# Fitting a nanobody to a helix-and-loop surface of a DUF4936 protein

How can a binder cover nonpolar side chains while also satisfying the charges and backbone groups beside them? This is the problem posed by our target, a DUF4936 family protein from unclassified Ideonella, where helices bearing alanine, methionine, tryptophan and aspartate adjoin a loop. All structures and binding outcomes here are computed, and none has been measured.

Target sequence: MSHPFESGGASPTDERWWFIYYRVNIADMAAAVAMAREGQRALCSTQPGLSASLMQRPSSAASADGSPQMTLLETYRAALDWPADRVAALPAQIETTVGQRLNAWLQSPRHLEVFEPCV

Starting nanobody: QVKLEESGGGLVQAGGSLRLSCAASERTSRILAMAWFRQAPGAEREFVAVITWSGGSTYYADSVKGRFTISRDNAKVTVYLQMNNLKREDTAVYFCAVKRLSRDGSYRRTYSYWGQGTQVTVSS

The predicted pose of the binder on its target:
Amino acid sequence: MSHPFESGGASPTDERWWFIYYRVNIADMAAAVAMAREGQRALCSTQPGLSASLMQRPSSAASADGSPQMTLLETYRAALDWPADRVAALPAQIETTVGQRLNAWLQSPRHLEVFEPCV
Amino acid sequence: QVKLEESGGGLVQAGGSLRLSCAASERTSRILAMAWFRQAPGAEREFVAVITWSGGSTYYADSVKGRFTISRDNAKVTVYLQMNNLKREDTAVYFCAVKRLSRDGSYRRTYSYWGQGTQVTVSS
């Protein structure tokens, strides 16, 4: 059964995505998640049209020294029509607001990847 | 090398308050966070509260939320734990700990320095 209502509605493909991922120790997981969520709320309160979420891998993995670690994934989304200067400034604003809060918990660098819809 | 000196422990009746202090006796530019842990007799050491050194963000164990407050004074390189509405289960040795930035580029952020501990005893 087809769904014709897709025309004229908002689509996830109309957005730019920023993904930031890194590892934390499982022992620090609750603190790290709280810090990331607090940072994301603070960032979004000053960035109209920005959406954020926080995700994790389904299971942990051991580090080289055997400590169990979890990968966290921060996601950020905004409409494609943001001005180029605003788009270019966002990664630094994420690091200032969210990244600074995570610094004590990191077991890896924070890795950034940016995606847009296929044209 | 960071040396940590805790103070402020003691005996207090249930419902009472205490304030713990932990001063670093040497300055360090590599402090990422300072935290309090506690260990009751026969138990494993457990996390209590942490504050980030830059920005002052805090996180608390569920068992102490709303009763304990962690704070810091960056100039004195000191962390505090204000403990209100103390309960018998708060009886423990309280330890101050520091997470530091590694100089070798490693992302192993661990609590690398610990104080000697200060006893808190809550009587009924």

At the start, the binder's L32 in CDR1 rests on target A104. In CDR2, V50 meets target W105, T52 and S57 meet target M35, and Y59 covers target A30, A31 and A34. In CDR3, K99 and R108 pair with target D28 and D65 respectively, while Y107 and R109 lie along the target stretch from N103 to P109.

Each variant mutates the working design, meaning the best binder so far.

## 1. Y107→A

The complex bearing Y107→A is predicted to be far looser than with the working design. The tyrosine lies against target L106, Q107, S108 and P109, and with alanine no reliable binding pose emerges. A methyl group probably cannot cover the loop as a ring does.

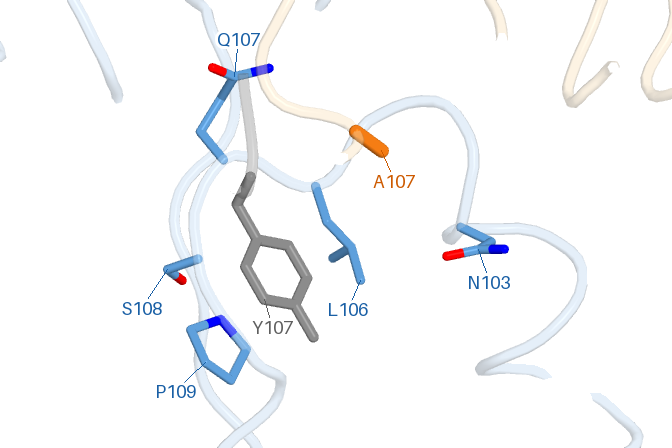
Y107→A laid onto the earlier pose, with the old side chain gray, the new one orange, and target N103 and L106 to P109 blue. Each close-up shows one of several predicted models, with close polar atoms joined by dashes; some don't hold up in repeat predictions, and the text doesn't count them.

## 2. R108→L

Prediction places R108→L far below the working design. The arginine packs against target D65 and forms a salt bridge with it, whereas the leucine variant cannot be placed with confidence. Losing the charge may matter, as may putting a greasy side chain in polar surroundings.

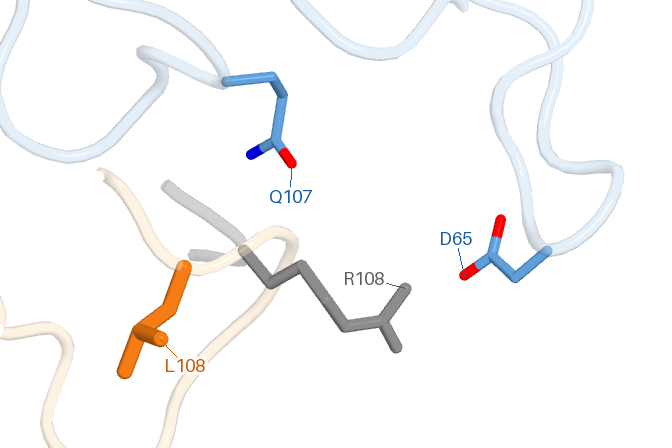
R108→L with target D65 and Q107.

## 3. S57→A and Y107→N

Applied to the working design, S57→A and Y107→N are expected to strongly disfavor binding. The original residues touch target M35 and the target loop respectively, and the variant has no dependable pose. Asparagine may be too small and polar to replace the ring, but the two effects cannot be separated.

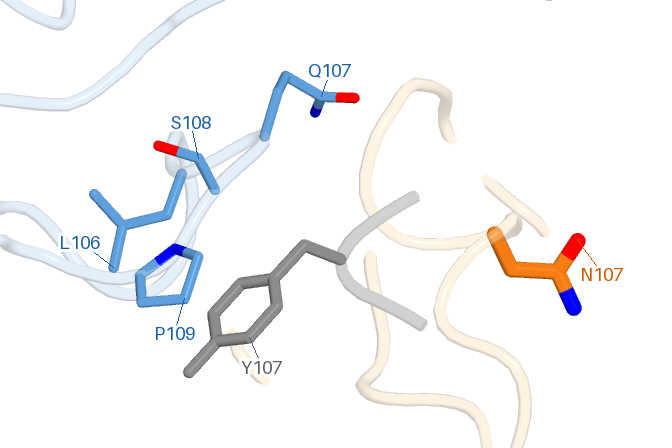
Y107→N laid onto the earlier pose, beside target L106 to P109.

## 4. Y107→R

With Y107→R, the modelled complex is much looser. The ring's fit against target L106 to P109 gives way to an uncertain pose. Arginine is large too, so size alone seems insufficient here.

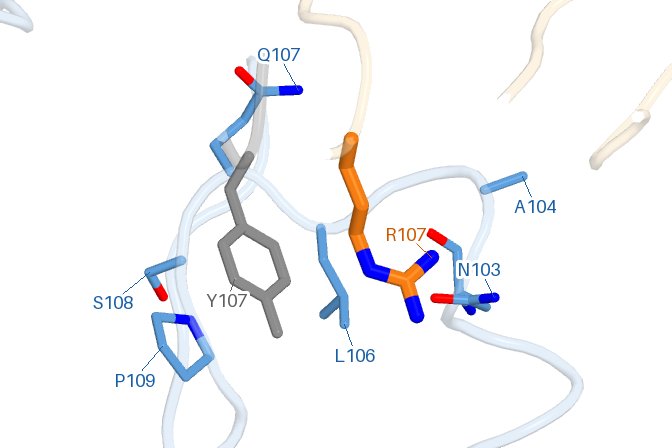
Y107→R laid onto the earlier pose, with target N103, A104 and L106 to P109.

## 5. L32→T

L32→T ranks far below the working design in the predictions. Leucine makes a nonpolar contact with target A104, and no convincing complex is found with threonine. Its shorter, more polar side chain plausibly fails to cover the alanine methyl group.

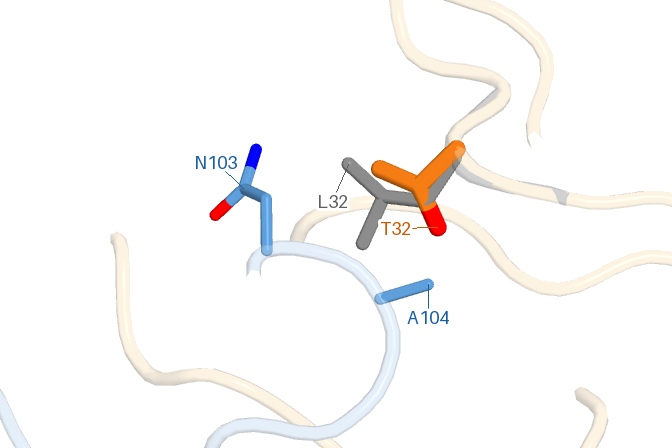
L32→T laid onto the earlier pose, near target N103 and A104.

## 6. V50→I and S57→Y

Together, V50→I and S57→Y are predicted to favor binding, and both enter the working design. Isoleucine keeps valine's contact with target W105 and brings an extra carbon. Where serine touches target M35, tyrosine reaches target Q100 and R101, packing against both and hydrogen-bonding to Q100.

The neighbors adjust as well. Binder T52 gains target W105 and binder Y59 gains target M35, while binder K99 leaves W105 and binder R108 loses its salt bridge to target D65. Fuller packing across the helices may explain the gain, though neither mutation can be credited alone. The D65 bridge appears dispensable in this setting.

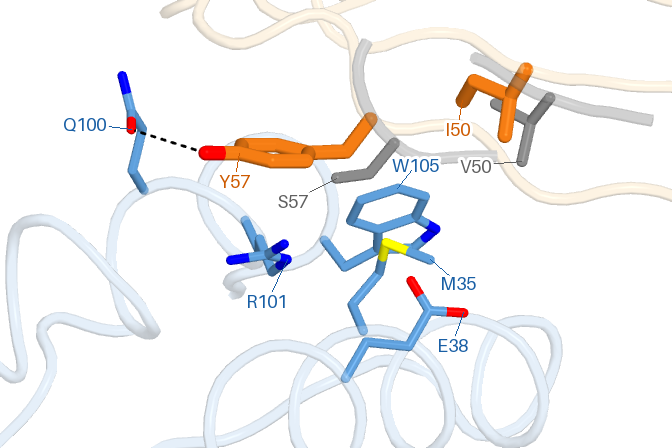
V50→I and S57→Y with target M35, E38, Q100, R101 and W105.

## 7. K99→R

The complex bearing K99→R is computed to be tighter, and this mutation is carried forward too. Both lysine and arginine form a salt bridge with target D28 and a hydrogen bond to the backbone of target A104, so the contacts alone do not explain the gain. Arginine's flat guanidinium group, with its several hydrogen-bond donors, may span these partners with better geometry.

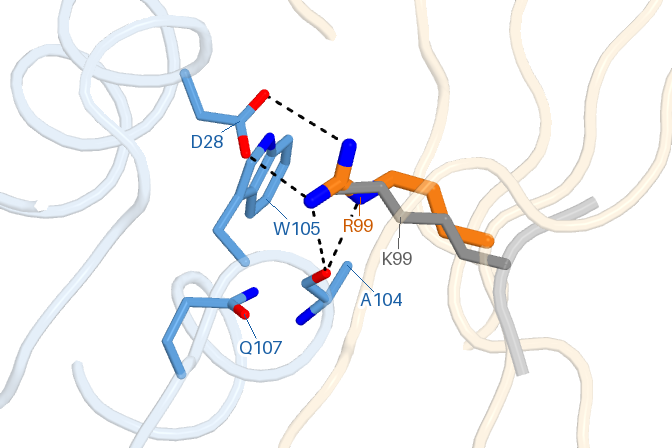
K99→R with target D28, A104, W105 and Q107.

## 8. Y59→D

Computation puts Y59→D far below the working design. Tyrosine covers target A30, A31 and A34. With aspartate the binder adopts a different pose, in which the new residue hydrogen-bonds to target S60 and touches target P68. An alanine patch offers nothing to compensate a buried charge, which may drive the move.

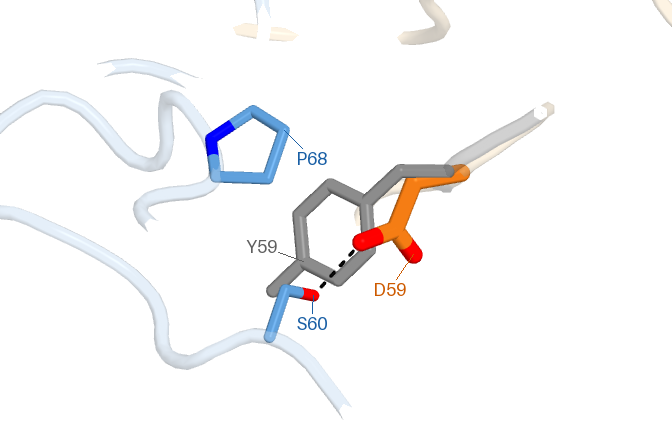
Y59→D with target S60 and P68, the old binder laid onto the new pose.

## 9. T52→D and Y57→E

Introducing T52→D and Y57→E is predicted to hinder binding severely. In the working design, T52 rests on target W105 and Y57 now rests on target R101, but the variant finds no trustworthy pose. Glutamate could in principle pair with that arginine, yet two nearby carboxylates are costly to strip of water and may repel each other.

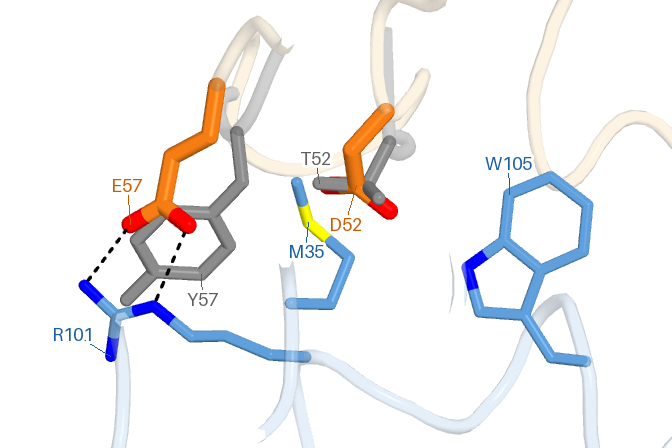
T52→D and Y57→E with target M35, R101 and W105.

## 10. Y57→Q and R109→L

A far looser complex is expected with Y57→Q and R109→L, and its arrangement is uncertain. Binder R109 hydrogen-bonds to both the side chain and backbone of target N103, packs against target L106, and uses its own backbone to bond to target Q107. Leucine's side chain cannot donate hydrogen bonds, while glutamine removes the ring lying on target R101. Either loss could be responsible.

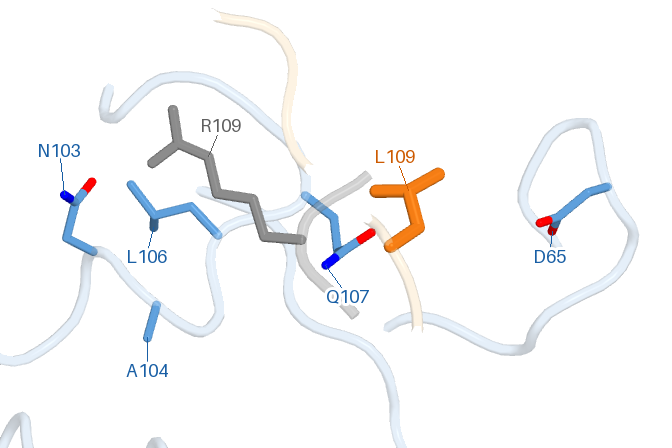
R109→L laid onto the earlier pose, with target D65, N103, A104, L106 and Q107.

## 11. Y107→R

On the current working design, Y107→R again falls far lower in the predictions. Arginine only grazes target L106 and Q107, whereas tyrosine packs along the loop through P109. The changes at binder positions 50, 57 and 99 apparently do not relieve the need for this ring.

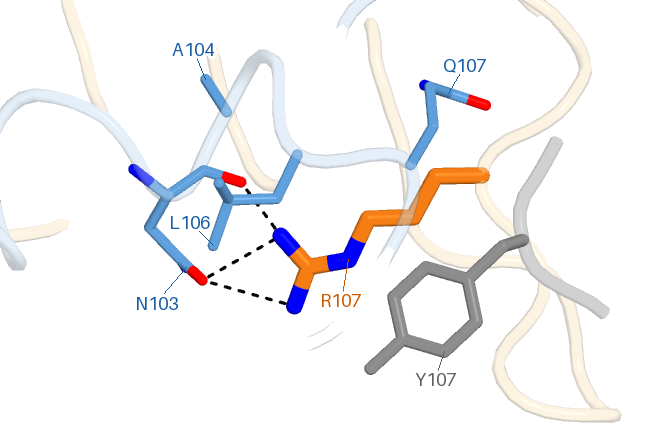
Y107→R with target N103, A104, L106 and Q107, the old binder laid onto the new pose.

## 12. Y59→T and R108→P

Applied together, Y59→T and R108→P strongly disfavor modelled binding. Threonine touches target A31 and M35 but gives up tyrosine's contacts with target A30 and A34. Proline's backbone hydrogen-bonds to target Q107, which R108 only brushes.

Next door, binder R109 gains a salt bridge with target D65 but loses its hold on target N103 and L106. Proline may be redirecting CDR3, although the smaller side chain at 59 could also cause the decline. A new salt bridge does not guarantee a better interface.

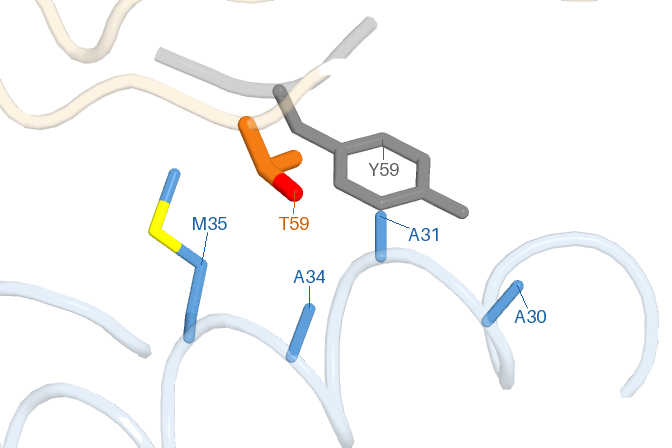
Y59→T with target A30, A31, A34 and M35.

## 13. R99→T

Prediction ranks R99→T far beneath the working design. Arginine links target D28 to the backbone of target A104, whereas threonine makes no lasting contact and the pose changes. It is uncharged and probably too short to reach either partner.

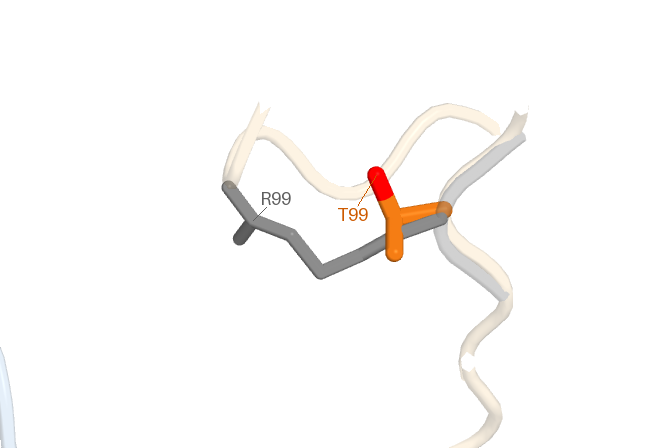
R99→T, the old binder laid onto the new pose, with no target residue near enough to draw.

## 14. Y107→V and R109→S

The complex bearing Y107→V and R109→S is modelled as much looser. Valine packs against target L106 and S108 and adds a backbone-to-backbone hydrogen bond with S108, but loses target Q107 and P109. Serine keeps the bond to target Q107 and bonds to the backbones of target A104 and L106, but loses target N103. The new hydrogen bonds seem unable to repay what the larger side chains provide.

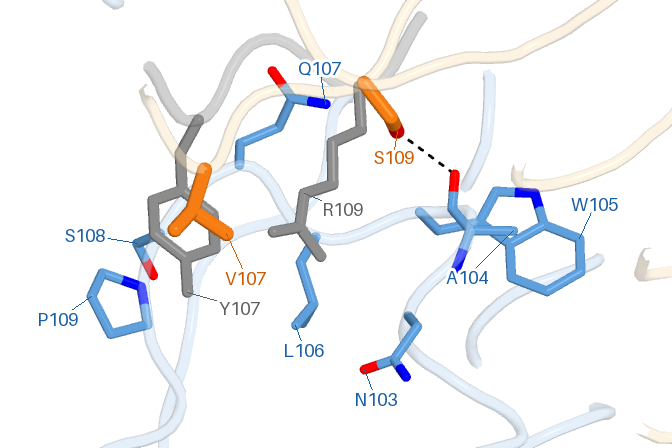
Y107→V and R109→S with target N103 to P109.

## 15. Y107→M and R109→L

Y107→M with R109→L is computed to fall far below the working design. No reliable pose replaces the original contacts with target N103 and L106 to P109. Both substitutes are sizeable and hydrophobic, suggesting that nonpolar bulk cannot stand in for the ring and the guanidinium together.

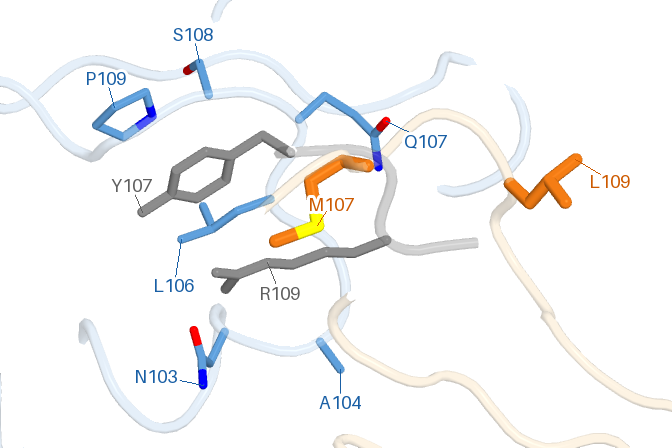
Y107→M and R109→L laid onto the earlier pose, with target N103, A104 and L106 to P109.

## 16. R99→W

R99→W is expected to work heavily against binding. In an altered pose, tryptophan hydrogen-bonds to target D28 and packs against target A31 and W105. The salt bridge and the bond to the backbone of target A104 are gone. Read alongside lysine and threonine, this suggests that the position needs both reach and positive charge.

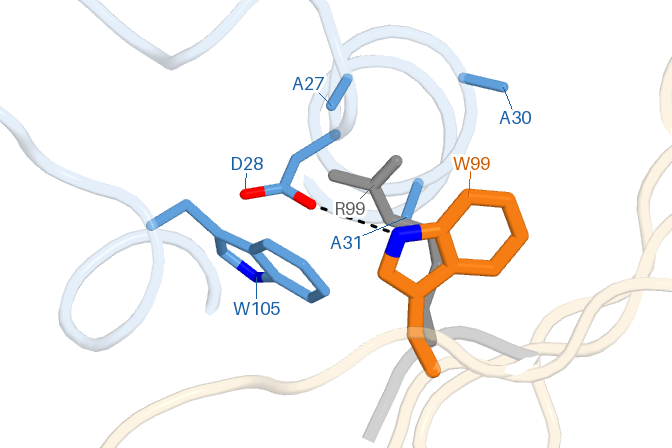
R99→W with target A27, D28, A30, A31 and W105, the old binder laid onto the new pose.

## 17. A33→L and T52→L

With A33→L and T52→L, the predicted complex is far looser. Binder A33 lies at the edge of contact with target A104, and binder T52 already meets target W105. The variant cannot be positioned reliably, perhaps because one or both leucines crowd a space suited to small residues.

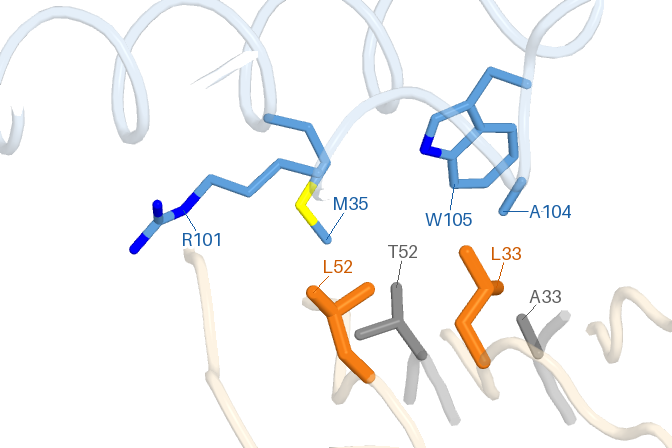
A33→L and T52→L with target M35, R101, A104 and W105.

## 18. Y57→E

Modelling places Y57→E far below the working design. Tyrosine packs against target R101, and glutamate leaves no well-defined pose. This isolates one mutation from variant 9 and shows that it is enough for a large predicted loss. A ring lying against this arginine appears more useful than an opposite charge placed nearby.

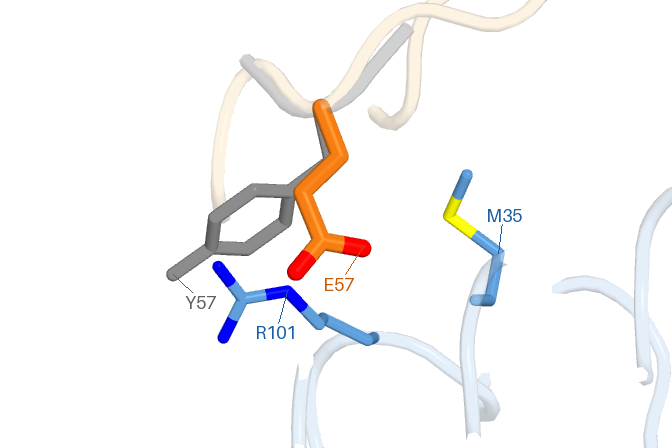
Y57→E laid onto the earlier pose, with target M35 and R101.

## What this target wants from a binder

The best design overall is variant 7, carrying V50→I, S57→Y and K99→R. It is predicted to bind far better than the starting nanobody, and its interface is modelled with confidence.

Final sequence: QVKLEESGGGLVQAGGSLRLSCAASERTSRILAMAWFRQAPGAEREFVAIITWSGGYTYYADSVKGRFTISRDNAKVTVYLQMNNLKREDTAVYFCAVRRLSRDGSYRRTYSYWGQGTQVTVSS

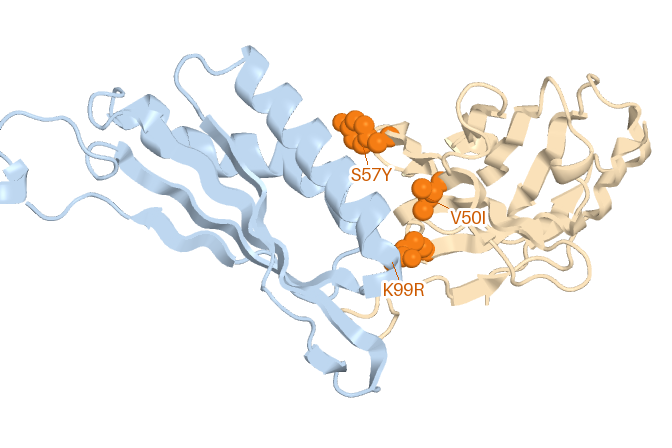
The final complex, with the target pale blue, the binder pale orange, and the changed side chains I50, Y57 and R99 as orange spheres.

The predictions favor tyrosines for broad packing: binder Y59 on target A30, A31 and A34, binder Y57 on target R101, and binder Y107 along target L106 to P109. They favor arginines for the polar links, with binder R99 joining target D28 to the A104 backbone, and binder R109 holding target N103. Smaller residues complete the fit, with binder L32 on target A104 and binder I50 and T52 on target W105. The evidence for binder positions 50, 52 and 109 is less direct, since they change only alongside other mutations.

The predictions disfavor acidic residues on the CDR2 packing face, shorter or uncharged residues at binder position 99, threonine at 32, and paired leucines at 33 and 52. Every variant replacing binder Y107 fares much worse. So do both that replace binder R108, although its faint final contact does not explain why.